Nanobody variants against a GNAT family N-acetyltransferase

The target was a GNAT family N-acetyltransferase: MTEHESAQQEQGQQQGRGTVRLRRGAAEDAGAVTQVFLASRAAAMPYLPRVHSDEDTLAWITHVVLPDSTVWVAESEQGDVLGFASLEGTELDHLYLRPDVLRRGIGSRLLAQVREASPEELTLHVFQRNTAARAFYERHGFTAVDFNDGSRNEENEPDATYRWVAGG

The starting nanobody, numbered sequentially along its chain, was: EVQLVESGGGVVQPGGSLRLSCAASGSFVSFLLMYWYRQAAGIERELIATIGSNGIARYVDSVKGRFTISRDNSENTMYLQMNSLRAEDTGLYYCAARPPWSLSRSDYWGQGTLVTVSS

Predicted structure:
């Protein structure tokens, strides 16, 4: 009896994708988005200094990020927020995932939503030592266009500017 | 919207002192990363000092030990204490600021205050 391995693998991948829903973020998501932001940064960038309290970070997410940008959340079947992305014009300000859901394609799905909303170009900034994030964006067609020594960010950590342009 | 207004510029002799101020107004201004830039005639603006919302300051080598940046979050005001002034410190001094947590938002800028160091 011969199995259709390709079809089973595609169904498994499709089922994994079907357990996560993308939607627009809303004010009620502020607490969950804040927890993703904090957990993701702590896990991916442990070398960053802690500049702000959790309370102040929540205030900023609540009163600045959610009202001033377009936010998408990735949500489990149980309603848990697994990740989010924020777009301000053509600037991808944030793209963060819970550390426990990495490598499930959720980041790529959030980025696809962002590209749908900004279909001609995107710009973003990433810390130079965040090699995983830089590799992710490079795989998705972004190119580094500037590097700096971090003197103009609050963490004093070298960062880079990446750009994506559709059609090329 | 954030607005920045500089003051305290003037004429001073070499070796003298000045204190610049930058008043910030708007939403969440106590969280801003704030900077001083200067621009001498015919030269691009150069960053000279930064201060985070937590009060941590950084300086370029040319001003280190002579200039002190500080901030008072209760008044939403940043200061630059400039001591041991030299002729090469002459220029237009700008206050600038950047929103926190985000690397991508544009800087806010003041209009500048003139400092002249001459004998």
């Amino acid at each position: 009896m011969t199995e259709h391995e390709s079809a089973q693998q595609e169904q498994g991948q499709q089922q994994g994708r079907g357990t996560v829903r993308l939607r627009r973020g809303a004010a009620e998501d502020a607490g969950a988005v804040t927890q993703v932001f904090l957990a993701s940064r702590a896990a991916a960038m442990p070398y960053l200094p802690r500049v702000h309290s959790d309370e102040d970070t929540l205030a900023w997410i609540t009163h600045v990020v959610l009202p001033d940008s377009t936010v998408w959340v990735a949500e489990s079947e149980q309603g848990d927020v697994l990740g989010f992305a924020s777009l301000e014009g053509t600037e991808l300000d944030h793209l963060y995932l819970r550390p426990d859901v990495l490598r499930r394609g959720i980041g790529s799905r959030l980025l696809a939503q962002v590209r749908e909303a900004s279909p001609e170009e995107l710009t973003l900034h990433v810390f130079q030592r965040n090699t995983a994030a830089r590799a992710f964006y490079e795989r998705h067609g972004f190119t580094a266009v500037d590097f700096n020594d971090g003197s103009r960010n609050e963490e004093n950590e070298p960062d880079a500017t990446y750009r994506w342009v559709a059609g090329g | 919207e954030v607005q920045l207004v500089e003051s305290g510029g003037g004429v001073v002799q070499p070796g003298g002192s000045l204190r610049l101020s930058c008043a910030a107004s708007g939403s969440f201004v106590s969280f801003l990363l704030m900077y001083w830039y200067r621009q001498a005639a015919g030269i691009e603006r150069e960053l000279i000092a930064t201060i985070g919302s937590n009060g941590i300051a950084r300086y370029v080598d040319s001003v280190k030990g002579r200039f002190t940046i500080s901030r008072d979050n209760s008044e939403n005001t940043m200061y630059l204490q400039m001591n041991s002034l030299r002729a090469e410190d002459t220029g237009l001094y700008y206050c600038a600021a950047r929103p926190p947590w985000s690397l991508s938002r544009s800087d806010y800028w003041g209009q500048g205050t003139l400092v002249t160091v001459s004998s």

All structures, and every rise or fall in affinity, were computed predictions that no experiment checked.

The first variant carried Ser102Gln in the binder's CDR3, where serine only grazed the target's Asp93 and His94. Predicted affinity was essentially unchanged. The longer glutamine lay against target Trp60 and Asp93, apparently to no net benefit. The starting design remained the reference, meaning the best design so far, from which each variant was made and against which it was judged.

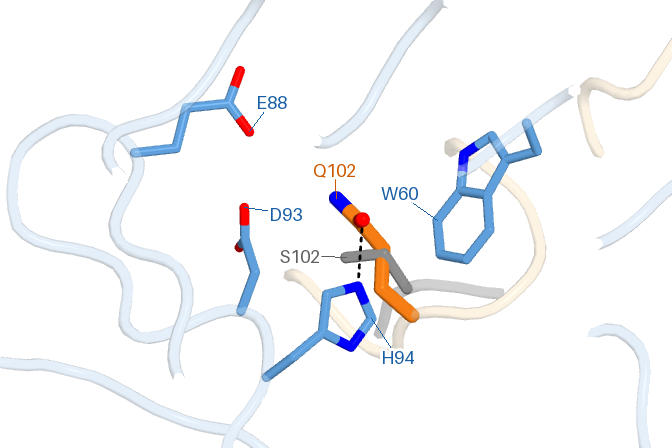
Ser102Gln, with the old side chain in gray, the new one in orange, and target Trp60, Glu88, Asp93 and His94 in blue. Only one of the repeated predictions is pictured each time, with dashes for its possible hydrogen bonds; some don't hold up in repeat predictions, and the text doesn't count them.

Leu103Asn replaced a CDR3 leucine that nestled among the target's His125, Val126, Phe127, Asn153 and Asp159. Predicted affinity fell. The variant could not be placed reliably on the target, so its contacts were unknown, but a polar amide was probably a poor substitute for leucine against this partly nonpolar surface.

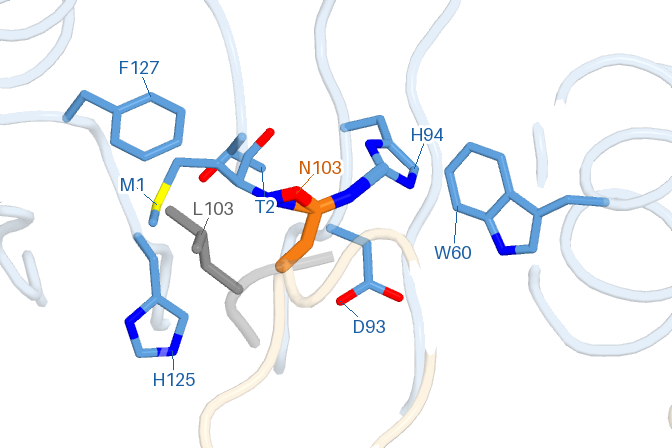
Leu103Asn, with target residues including Trp60, His94, His125 and Phe127.

Arg98Trp removed a CDR3 arginine that hydrogen-bonded to the backbone of target Arg152, while holding two positive charges close together. The mutation lowered predicted affinity. No dependable pose emerged; the rigid indole may have fitted badly where a slender, flexible chain had been.

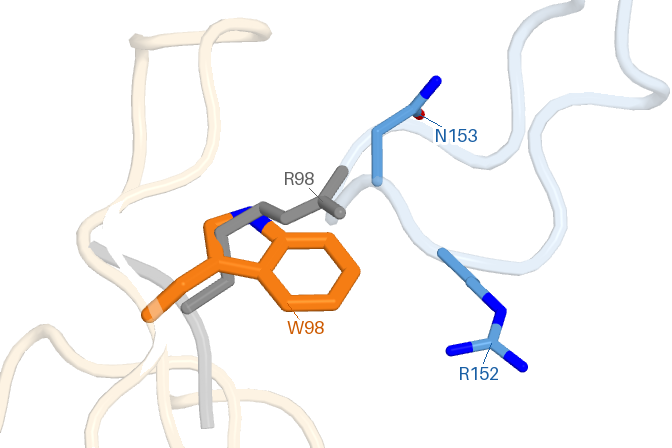
Arg98Trp beside target Arg152 and Asn153.

In CDR1, Phe31Leu exchanged an aromatic ring that rested on target Asp56. Predicted affinity rose sharply, and this variant became the reference. Leucine touched both Asp56 and His52 of the target, and binder Pro100 also came to lie against His52. The smaller side chain plausibly let CDR1 and CDR3 settle more closely onto the target.

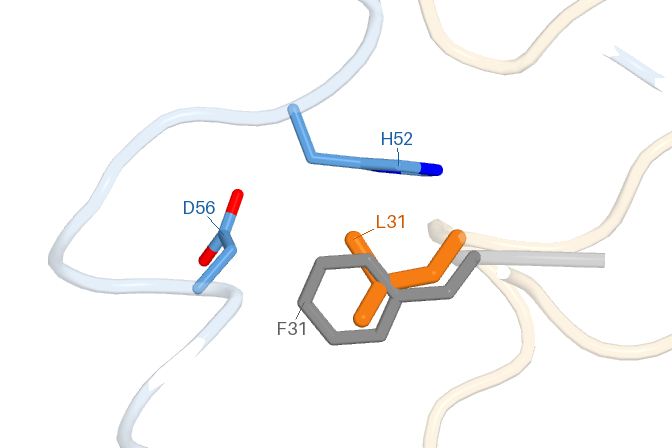
Phe31Leu with target His52 and Asp56.

Ser53Arg altered a CDR2 serine that had only marginal contact with target Val51 and His52. A large fall in predicted affinity followed, even though arginine lay against His52 and formed a salt bridge with target Asp56. Those contacts did not explain the loss. Fitting a long side chain here, and stripping water from its charge, may have cost more than the ion pair returned.

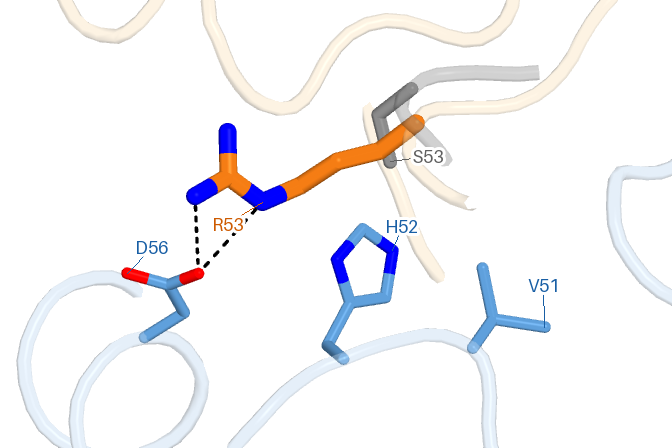
Ser53Arg with target Val51, His52 and Asp56.

Leu103Ile moved the branch point of a side chain that, in the reference, contacted target His125, Phe127, Asn153 and Asp159, while its backbone hydrogen-bonded to His125. Predicted affinity dropped. Isoleucine reached the same residues and Val126 as well, but the hydrogen bond was absent. Branching next to the main chain may have shifted the loop, suggesting that shape mattered here as well as hydrophobicity.

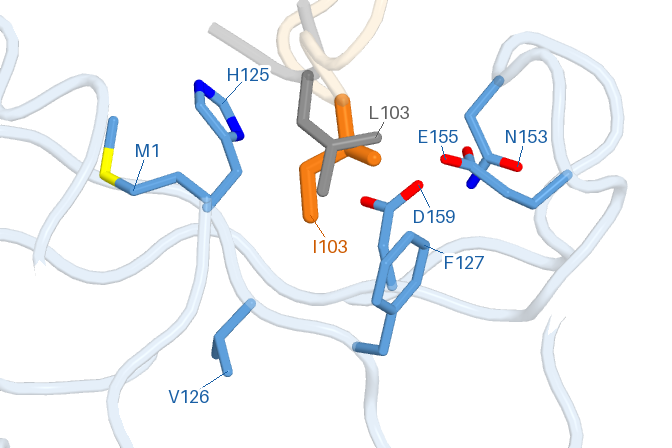
Leu103Ile among target residues including His125, Val126, Phe127, Asn153 and Asp159.

Ser53Thr+Arg105Ser changed two lightly engaged binder residues: the CDR2 serine beside target Val51 and His52, and a CDR3 arginine that brushed target Glu88. Together they reduced predicted affinity. Thr53 pressed on His52, Ser105 made no lasting contact, and binder Arg58 gained a hydrogen bond to the backbone of target Asn153. This variant alone could not show which mutation was responsible.

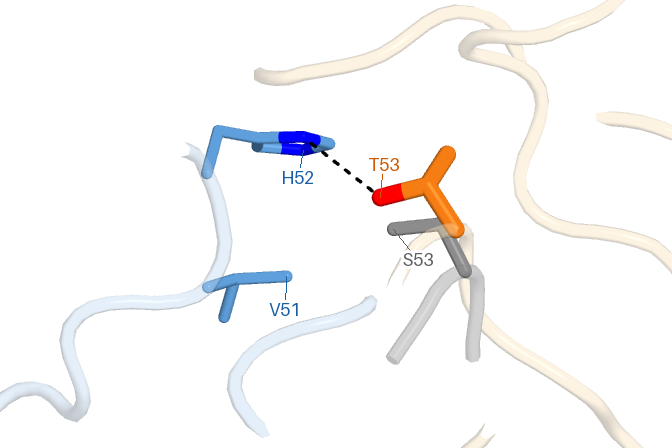
Ser53Thr in the double variant, with target Val51 and His52.

Ser53Thr was then made by itself, adding one methyl group to the serine that skimmed target Val51 and His52. Predicted affinity again fell. Threonine both touched and hydrogen-bonded to His52, but binder Phe28 lost its contact with target Ala59. This mutation was thus sufficient for a loss. Taken with the arginine result, it suggested that position 53 had little room for anything larger than serine.

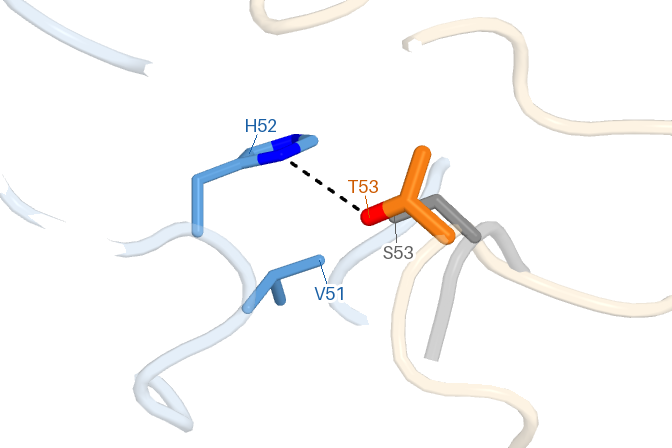
Ser53Thr alone, with target Val51 and His52.

Trp101Tyr+Leu103Arg changed two central CDR3 residues. The tryptophan sat against target Phe37, His52, Thr57 and Trp60, with a backbone hydrogen bond to Glu154, and the leucine occupied the patch around target His125 and Phe127. The pair had lower predicted affinity than the reference. Tyr101 kept the tryptophan's contacts, reached target Arg41 and hydrogen-bonded to Thr57. Arg103 formed a salt bridge with target Glu155, but lost Asp159 and brought its charge near Arg41. Elsewhere, binder Leu31, Asn54 and Pro100 gained contacts, while Phe28 and Leu33 lost some. Charge repulsion at position 103 was a plausible cause, though neither mutation was isolated.

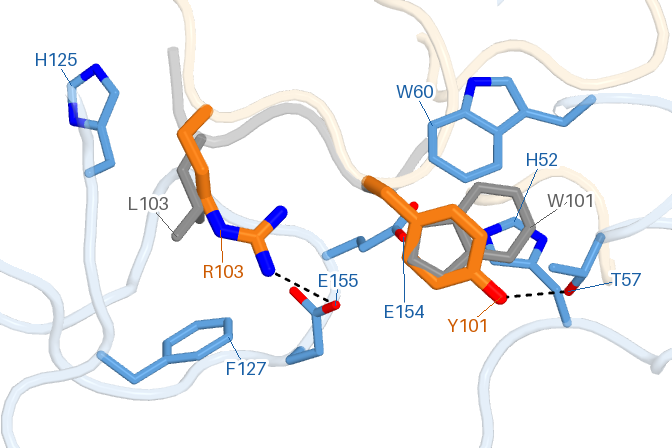
Trp101Tyr+Leu103Arg with target His52, Thr57, Trp60, His125, Phe127, Glu154 and Glu155.

Arg98Lys+Trp101Tyr combined the same aromatic exchange, beside target Phe37 and Trp60, with replacement of the arginine that leaned on target Arg152 and hydrogen-bonded to its backbone. Predicted affinity rose, and both mutations joined Phe31Leu in the reference. Tyr101 again added the Arg41 contact and the Thr57 hydrogen bond. Lys98 lost the bond to Arg152 while staying near its like charge, and binder Arg105 gained a salt bridge with target Asp146. Tyrosine's hydroxyl may have suited a site that is partly aromatic and partly polar, but the gain could be assigned only to the pair.

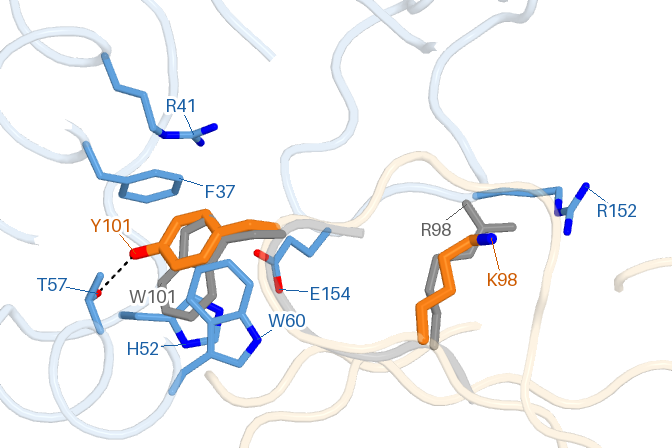
Arg98Lys+Trp101Tyr with target Phe37, Arg41, His52, Thr57, Trp60, Arg152 and Glu154.

Leu31Ile+Pro100Arg replaced the CDR1 leucine, which now touched target Asp56, and the CDR3 proline lying on target His52 and Trp60. Predicted affinity fell steeply, and the modelled complex was too uncertain for its contacts to be read. Losing proline may have loosened the loop that presented Tyr101, although the isoleucine could also have contributed.

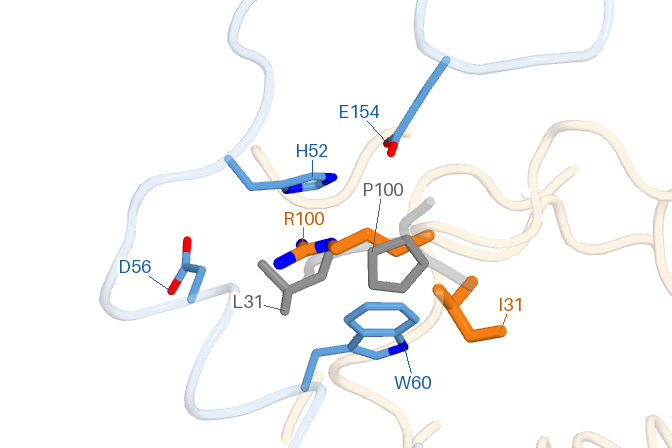
Leu31Ile+Pro100Arg with target His52, Asp56, Trp60 and Glu154.

Phe28Tyr added a hydroxyl to the CDR1 ring that covered Ala59, His63 and Val64 on a target helix. Predicted affinity held about level, and the reference was retained. Tyrosine touched His63 and hydrogen-bonded to it, but left Ala59 and Val64. The polar gain seemed to balance the nonpolar loss.

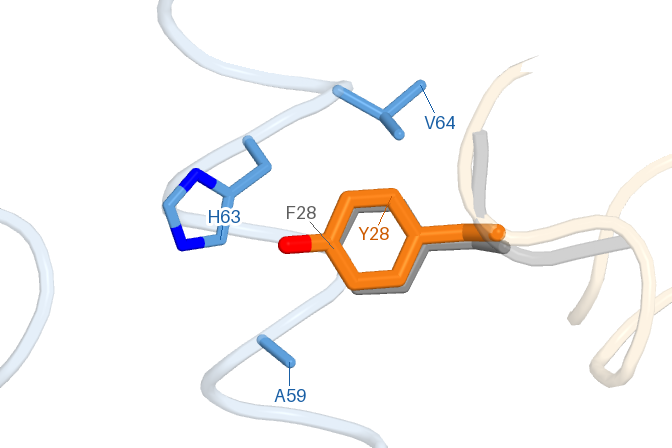
Phe28Tyr with target Ala59, His63 and Val64.

Leu31His+Thr50Asn changed the leucine beside target Asp56 and a CDR2 threonine that scarcely reached target Ser151. The result was a fall in predicted affinity. Histidine hydrogen-bonded to Asp56 and also touched target Ala59, whereas Asn50 found no stable partner. Binder Leu103 lost its backbone hydrogen bond to target His125, so one or both mutations may have disturbed the seating of CDR3.

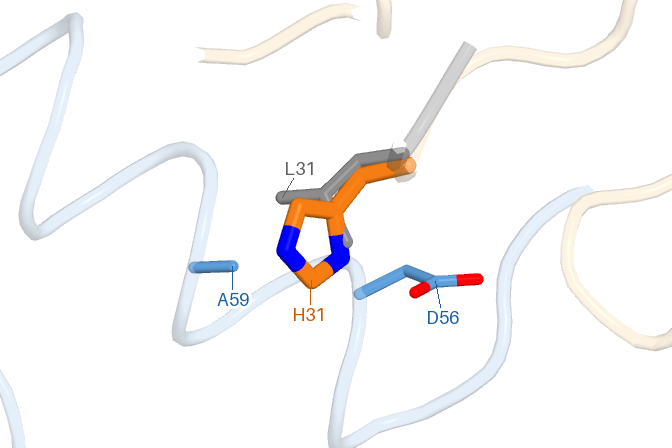
Leu31His with target Asp56 and Ala59, the old binder overlaid on the new pose.

Phe28Tyr+Pro100Leu altered both the ring on target Ala59, His63 and Val64 and the proline against target His52 and Trp60. Predicted affinity fell far below that of the reference. Tyr28 behaved as before, and Leu100 kept the proline's partners while adding a backbone hydrogen bond to Trp60. However, binder Leu33 parted from target Asn153, and the salt bridge from binder Arg105 to target Asp146 disappeared. Since Phe28Tyr alone had been neutral, Pro100Leu was the likely cause, perhaps because the proline ring had held CDR3 in shape.

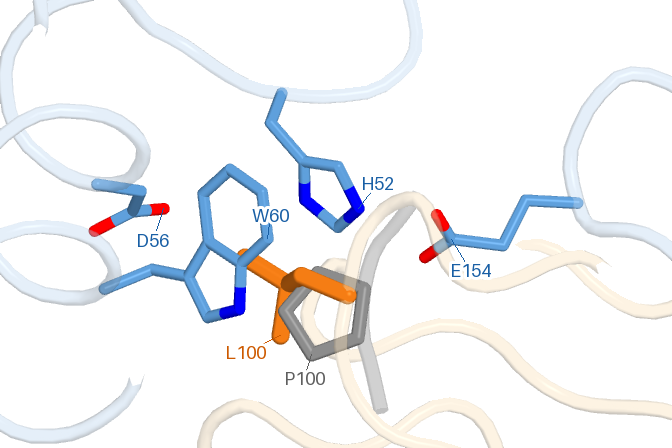
Pro100Leu with target His52, Asp56, Trp60 and Glu154.

Gly52Thr placed a side chain on a CDR2 glycine that had no persistent contact with the target. Predicted affinity rose, making this variant the reference. Threonine rested on target Glu154, and nearby binder Asn54 now met target Val51. The added atoms probably filled an empty space at the interface.

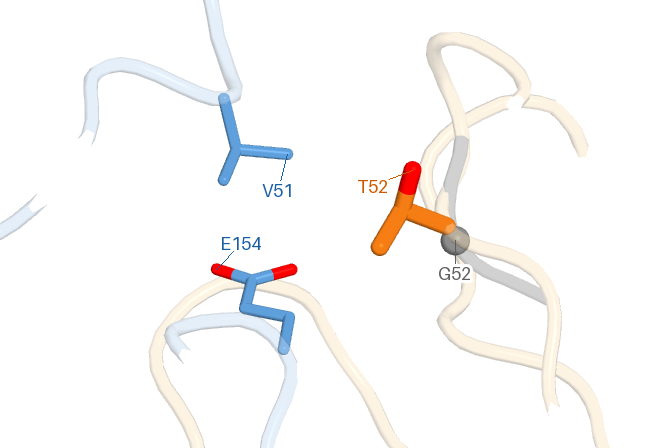
Gly52Thr with target Val51 and Glu154.

The best design of the series was therefore Phe31Leu+Gly52Thr+Arg98Lys+Trp101Tyr. It had a confidently modelled interface and a far higher predicted affinity than the starting design.

Its sequence was: EVQLVESGGGVVQPGGSLRLSCAASGSFVSLLLMYWYRQAAGIERELIATITSNGIARYVDSVKGRFTISRDNSENTMYLQMNSLRAEDTGLYYCAAKPPYSLSRSDYWGQGTLVTVSS

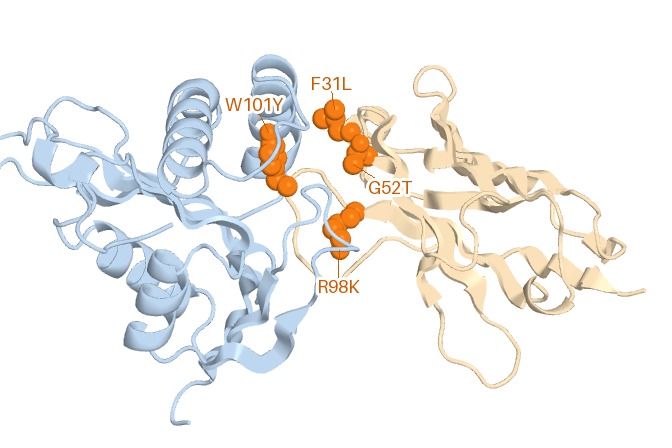
The whole final complex, with the target in pale blue, the binder in pale orange, and side chains that differ from the start as orange spheres.

For this target, the predictions favored an interface carried by three CDR3 residues. Proline at 100 lay on target His52 and Trp60. An aromatic residue at 101 sat among target Phe37, Arg41, His52, Thr57 and Trp60, with tyrosine preferred when paired with lysine at 98. Leucine at 103 fitted the target strand from His125 to Phe127. Around this core, the best design used Arg105 to pair with target Asp146, and Leu33, Tyr35 and Tyr37, which were never varied, to hold the target loop from Arg152 to Glu154.

In CDR1 and CDR2, the predictions accepted either phenylalanine or tyrosine at 28, and favored leucine over phenylalanine at 31, threonine over glycine at 52, and a small serine at 53. They argued against enlarging residue 53, placing tryptophan at 98, replacing Pro100, or putting a polar or beta-branched side chain at 103. An added hydrogen bond or salt bridge was not enough by itself to raise predicted affinity; side-chain fit and loop shape appeared to matter more.